# Substitutions in a minibinder against an Actinomyces carbohydrate-binding module protein

Exposed β-strands pose a mixed chemical problem. A partner must meet their backbone hydrogen-bonding groups, cover their nonpolar side chains, and accommodate the acids and bases in between. Our target, a glycosyl hydrolase family 98 putative carbohydrate-binding module domain-containing protein from Actinomyces, presents such a site.

Target sequence: MKEDLYNVATTSKKKGIGARLRDSDGIEAELRLENRFHKLTFNAGQDNNSASSDLTLRVEIYKDGKSDQFVDILFNEIKPIEVDVTNVNALKIDLAPFNQNGNKYNGHASLTGVMFDMRLE

Starting binder, 71 residues: DLEADDPRTQFVLVKFKDKKTGTYLPIVYAIDPDTRLLSPARLARLPNQAAADVVEAEYVGMIERKRARNA

All structures and outcomes here are computed, and none has been checked by experiment.

Initially, binder strand 1 pairs with target E28, E30 and R32, and strand 3 with target M118 and L120, while a helix reaches target E34 and R36. Each design modifies the template, the best design so far. Target residues are always labelled as such; all others are the binder's.

## Design 1: K15Y and R36I

With K15Y and R36I, the design ranks level with the start. Tyrosine gives up the salt bridge to target E30, and isoleucine trades a side-chain hydrogen bond to target L120 for contact with target R119. Both keep their backbone pairing, which may cushion the changes.

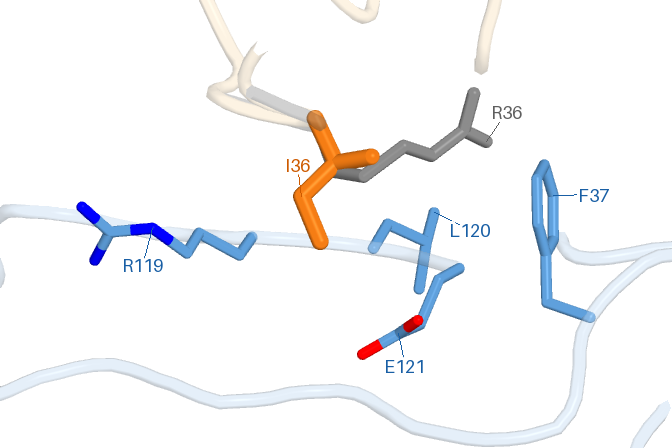
R36I beside target R119, L120 and E121, with the old side chain gray, the new one orange and target residues blue. The close-ups each come from a single predicted structure, whose polar contacts are dashed; only those that persist from model to model count as bonds in the text.

## Design 2: R36V and E56D

R36V and E56D are predicted to weaken binding greatly. R36 had hydrogen-bonded to target L120, while E56 had no consistent partner. The variant cannot be placed reliably on the target, so contacts offer no explanation.

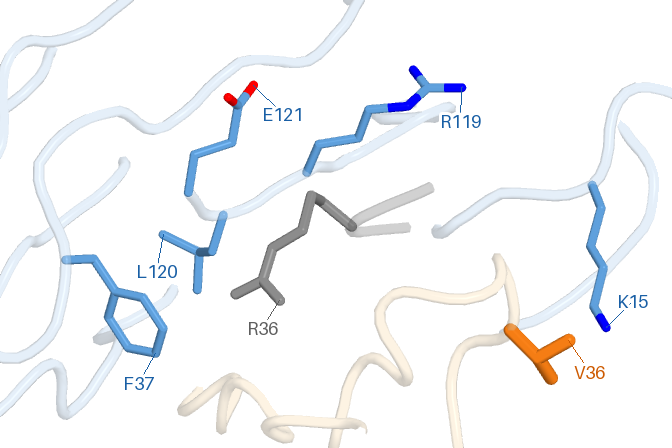
R36V, overlaid on the earlier pose, near target F37, R119, L120 and E121.

## Design 3: K15E and E56Y

The K15E and E56Y design ranks higher and becomes the template. E15 forms a salt bridge with target R32, though it now faces like charge at target E30. On the helix, Y56 hydrogen-bonds to target E34 and R36, while Y59 releases the latter and D53 gains a bridge to target R32. Either substitution could account for the gain.

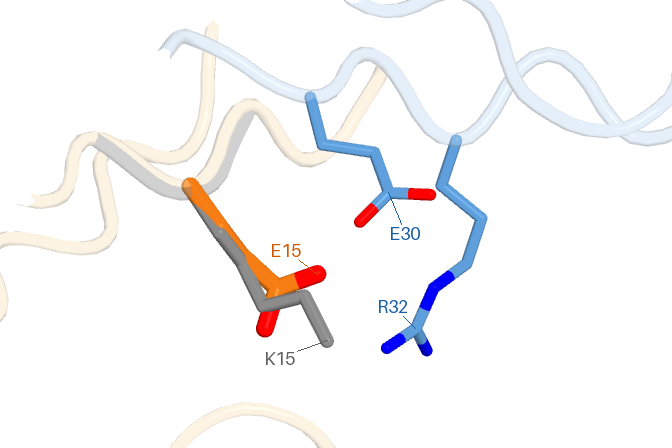
K15E with target E30 and R32.

## Design 4: R36G and L37E

R36G with L37E leaves predicted binding about the same, and neither is kept. Glycine preserves backbone pairing with target L120. L37 had rested against target D117 and R119, whereas E37 brings like charge near that aspartate, with no evident net cost here.

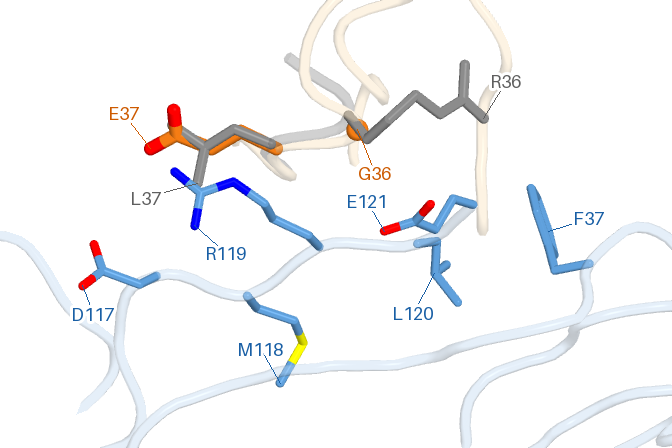
R36G and L37E along target D117 to E121.

## Design 5: K17H and L38H

K17H plus L38H is expected to give a much weaker binder. H17 still pairs with target E28, but H38 loses leucine's backbone pairing with target M118 and its packing across target M118, R119 and L120. Polar histidine probably suits this largely nonpolar patch poorly, although its effect is not isolated.

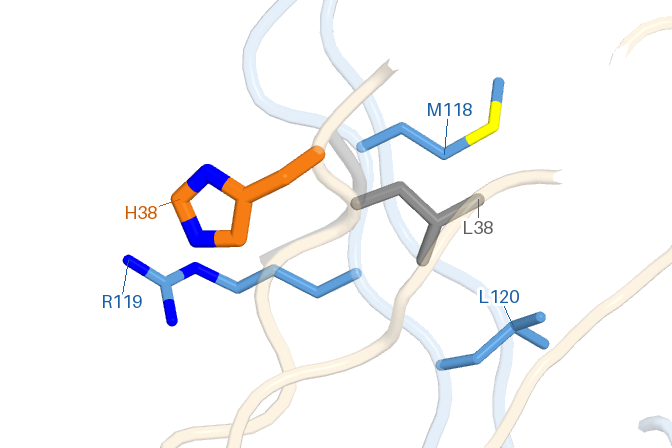
L38H with target M118, R119 and L120.

## Design 6: E15K and R36G

With E15K and R36G, the design is predicted to bind more tightly, and both are carried forward. Restoring lysine removes the like-charge pair with target E30, and G36 keeps its backbone bond to target L120.

The helix contacts also shift. V60 and E64 engage target R32 in place of D53, and R67 replaces Y56 at target E34. These new contacts may help, but neither substitution can be credited alone.

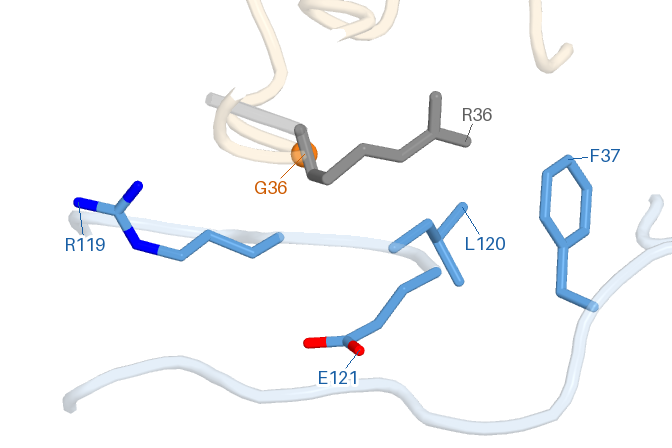
R36G near target F37, R119, L120 and E121.

## Design 7: L37E and R45Y

L37E with R45Y ranks far below the new template. Loop residue Y45 gains a hydrogen bond to the backbone of target M1, but E37 exchanges leucine's packing for likely repulsion from target D117. The helix also loses its salt bridges to target R32 and E34.

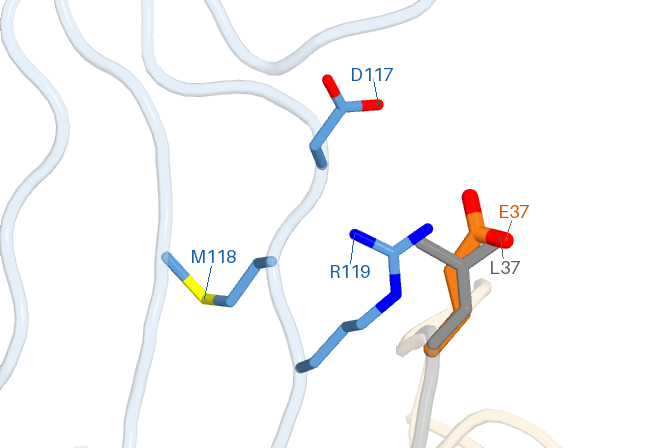
L37E beside target D117, M118 and R119.

## Design 8: L37E and A44S

Pairing L37E with A44S is also predicted to weaken binding sharply. Position 44 has no stable contact before or after, so suspicion falls on E37 beside target D117. Yet design 4 tolerates it, suggesting that context matters: here V60 and E64 lose contacts with target R32 that the earlier template lacks.

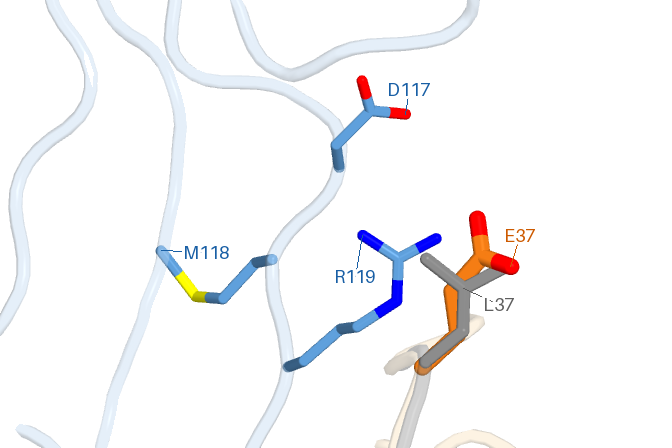
L37E with target D117, M118 and R119.

## Design 9: L38I and V60I

The L38I and V60I variant is predicted to bind far more weakly. I38 holds target M118 but releases target R119 and L120. I60 leaves target R32, and the E64 and R67 salt bridges disappear. Both substitutions preserve hydrophobicity, so shape is the likelier problem.

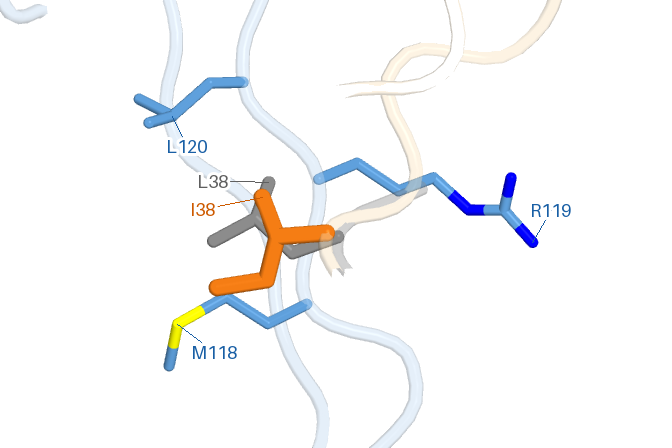
L38I beside target M118, R119 and L120.

## Design 10: F16Y and K20R

F16Y and K20R make little difference to the ranking, so the template stands. Y16 covers target M1, I17 and A29 as phenylalanine did, suggesting room for a hydroxyl. R20 loses lysine's salt bridge to target D23 and only grazes that loop.

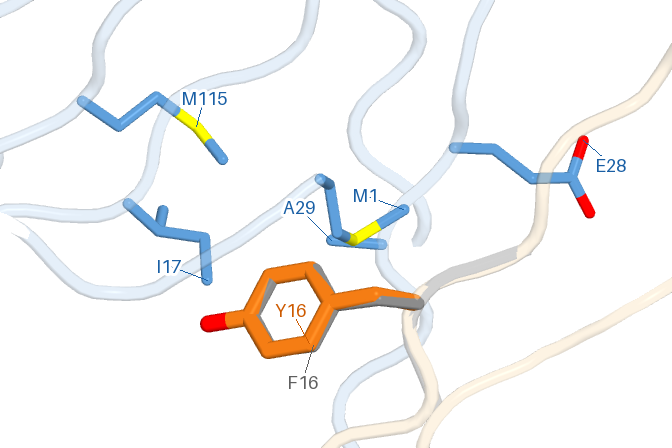
F16Y among target M1, I17 and A29.

## Design 11: Q10I and G36L

Predicted binding holds steady with Q10I and G36L, and neither is adopted. Isoleucine lies against target F37, as glutamine did. L36 adds contact with target R119 and E121, but these charged neighbours may offer little reward for a nonpolar side chain.

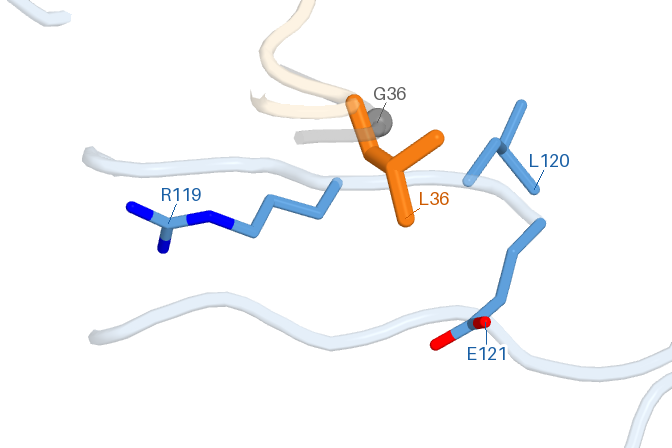
G36L with target R119, L120 and E121.

## Design 12: K17R and I31Y

Together, K17R and I31Y rank much lower. R17 gains a salt bridge to target E28, and Y31 still touches target F37 and L120. However, Y29, L38 and V60 lose contacts with target E3, R119 and R32, respectively. The larger ring on strand 2 may disturb the overall fit.

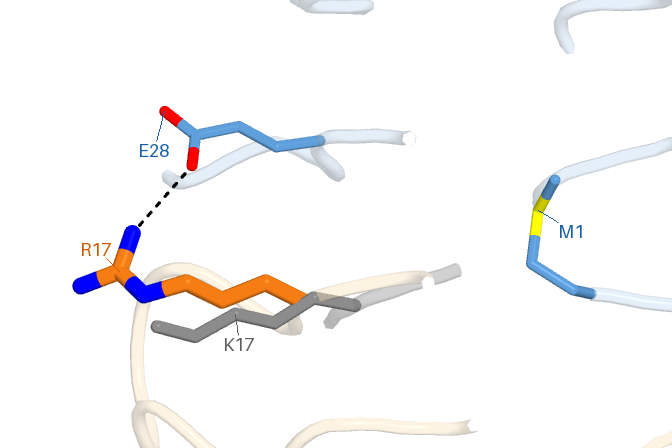
K17R near target M1 and E28.

## Design 13: K15R and D18S

The K15R and D18S design is expected to be a far weaker binder. R15 adds a salt bridge to target E30, and S18 hydrogen-bonds to target D25, where aspartate made only glancing contacts. V60, E64 and R67 meanwhile lose contacts with target R32 and E34, which may outweigh those local gains.

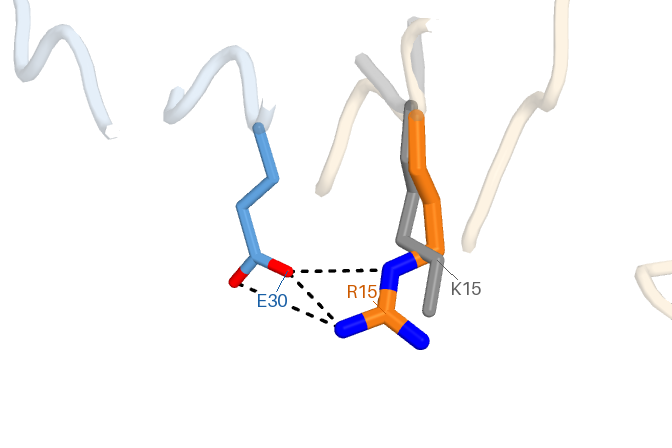
K15R beside target E30.

## Design 14: E64Y and R67M

E64Y and R67M are predicted to weaken binding substantially. The original residues form salt bridges with target R32 and E34, respectively, and neither uncharged replacement finds a lasting contact. This more directly supports a role for complementary charges on the helix, without separating the two positions.

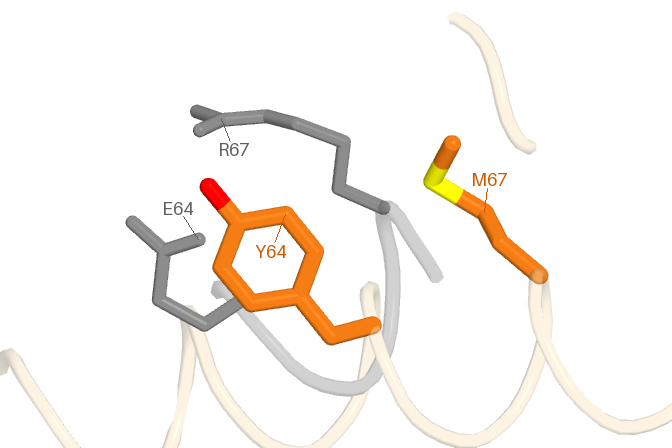
E64Y and R67M, with the old binder overlaid on the new pose and no target residue near enough to draw.

## Design 15: G36D and Y56H

Combining G36D with Y56H gives a design that ranks far lower. D36 retains backbone pairing but puts negative charge near target E121. H56, like the template's tyrosine, only brushes the target, yet the helix salt bridges vanish. Repulsion, altered helix placement or both could be responsible.

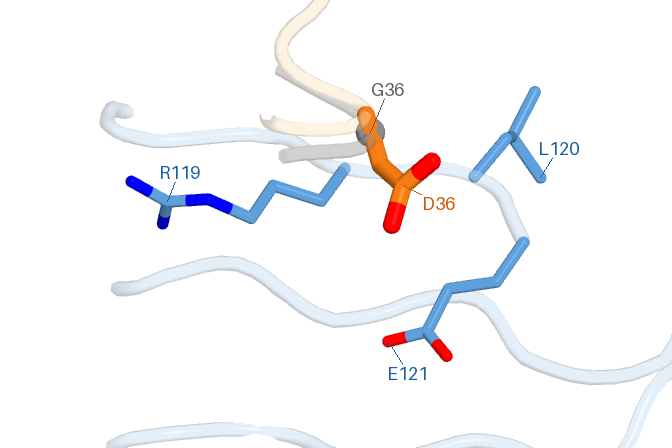
G36D near target R119, L120 and E121.

## Design 16: L13F and Y56L

With L13F and Y56L, the design is predicted to bind much more weakly. F13 keeps leucine's pairing and packing with target R32, while L56 loses tyrosine's faint contact there. These small local differences explain little, though the helix again releases target R32 and E34.

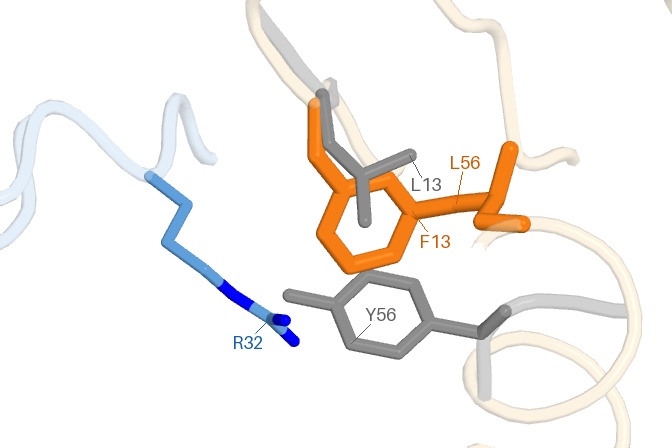
L13F and Y56L with target R32.

## Design 17: V14H and K20N

V14H and K20N yield what is expected to be a much weaker binder. Valine had touched target L31; histidine also reaches target A29 and M118, possibly burying polar atoms without partners. N20 loses the salt bridge to target D23, and the helix lets go of target R32.

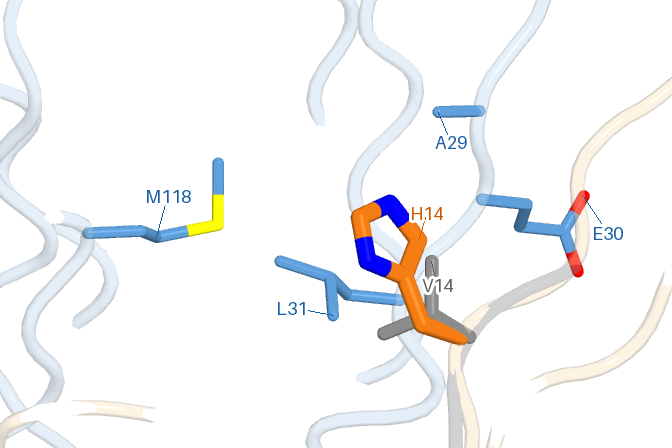
V14H among target A29, E30, L31 and M118.

## Design 18: G36W and L37D

G36W with L37D ranks alongside the template and does not replace it. W36 keeps backbone pairing and adds contact with target E121. D37 gives up leucine's packing but forms a salt bridge with target R119, a possible compensation that glutamate here never shows.

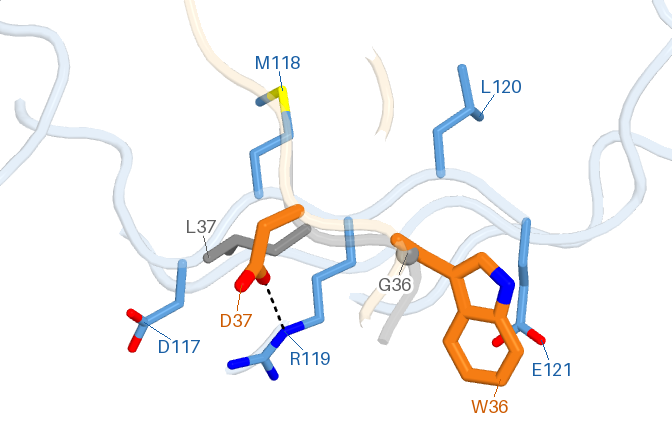
G36W and L37D along target D117 to E121.

## Design 19: K20R and G36R

K20R and G36R leave predicted binding essentially unchanged, and the template stays. R20 loses the bridge to target D23 and approaches like-charged target R22. Binder R36 regains its extra hydrogen bond to target L120 and contact with target E121. The effects may be small or may cancel.

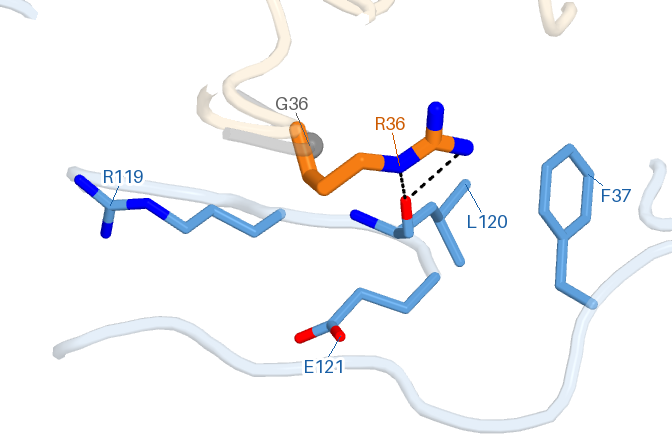
G36R near target F37, R119, L120 and E121.

## The resulting binder

Design 6 is the best overall and ranks far higher than the start. Because position 15 returns to lysine, its net substitutions are R36G and E56Y.

Final sequence: DLEADDPRTQFVLVKFKDKKTGTYLPIVYAIDPDTGLLSPARLARLPNQAAADVVYAEYVGMIERKRARNA

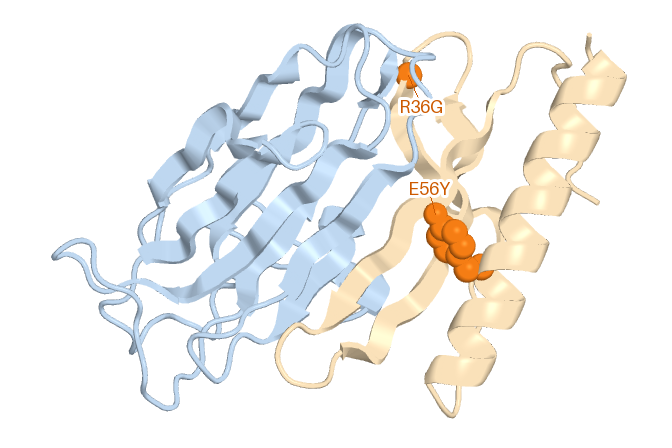
The final complex, with the target pale blue, the binder pale orange and the changes from the start, R36G and E56Y, as orange spheres.

## What this target wants from a binder

The predictions favor backbone pairing on two fronts: binder positions 13, 15 and 17 with target R32, E30 and E28, and positions 36 and 38 with target L120 and M118. They favor aliphatic V14, I31 and L38 against the nonpolar surface, with phenylalanine or tyrosine at 16. K19, never varied, adds a modelled salt bridge to target D94.

On the helix, they favor tyrosine at 56, valine at 60, an acid at 64 and a base at 67, near target R32 and E34. Many low-ranking designs lose contacts here, even when their substitutions lie elsewhere.

Position 36 accepts side chains from glycine to tryptophan, although the valine and aspartate designs rank poorly. Position 37 is best left as leucine, with aspartate a possible alternative. Because all substitutions come in pairs, the cautions are tentative: the predictions argue against glutamate at 37, histidine at 14 or 38, isoleucine at 38, tyrosine at 31, and local gains that cost the helix its salt bridges.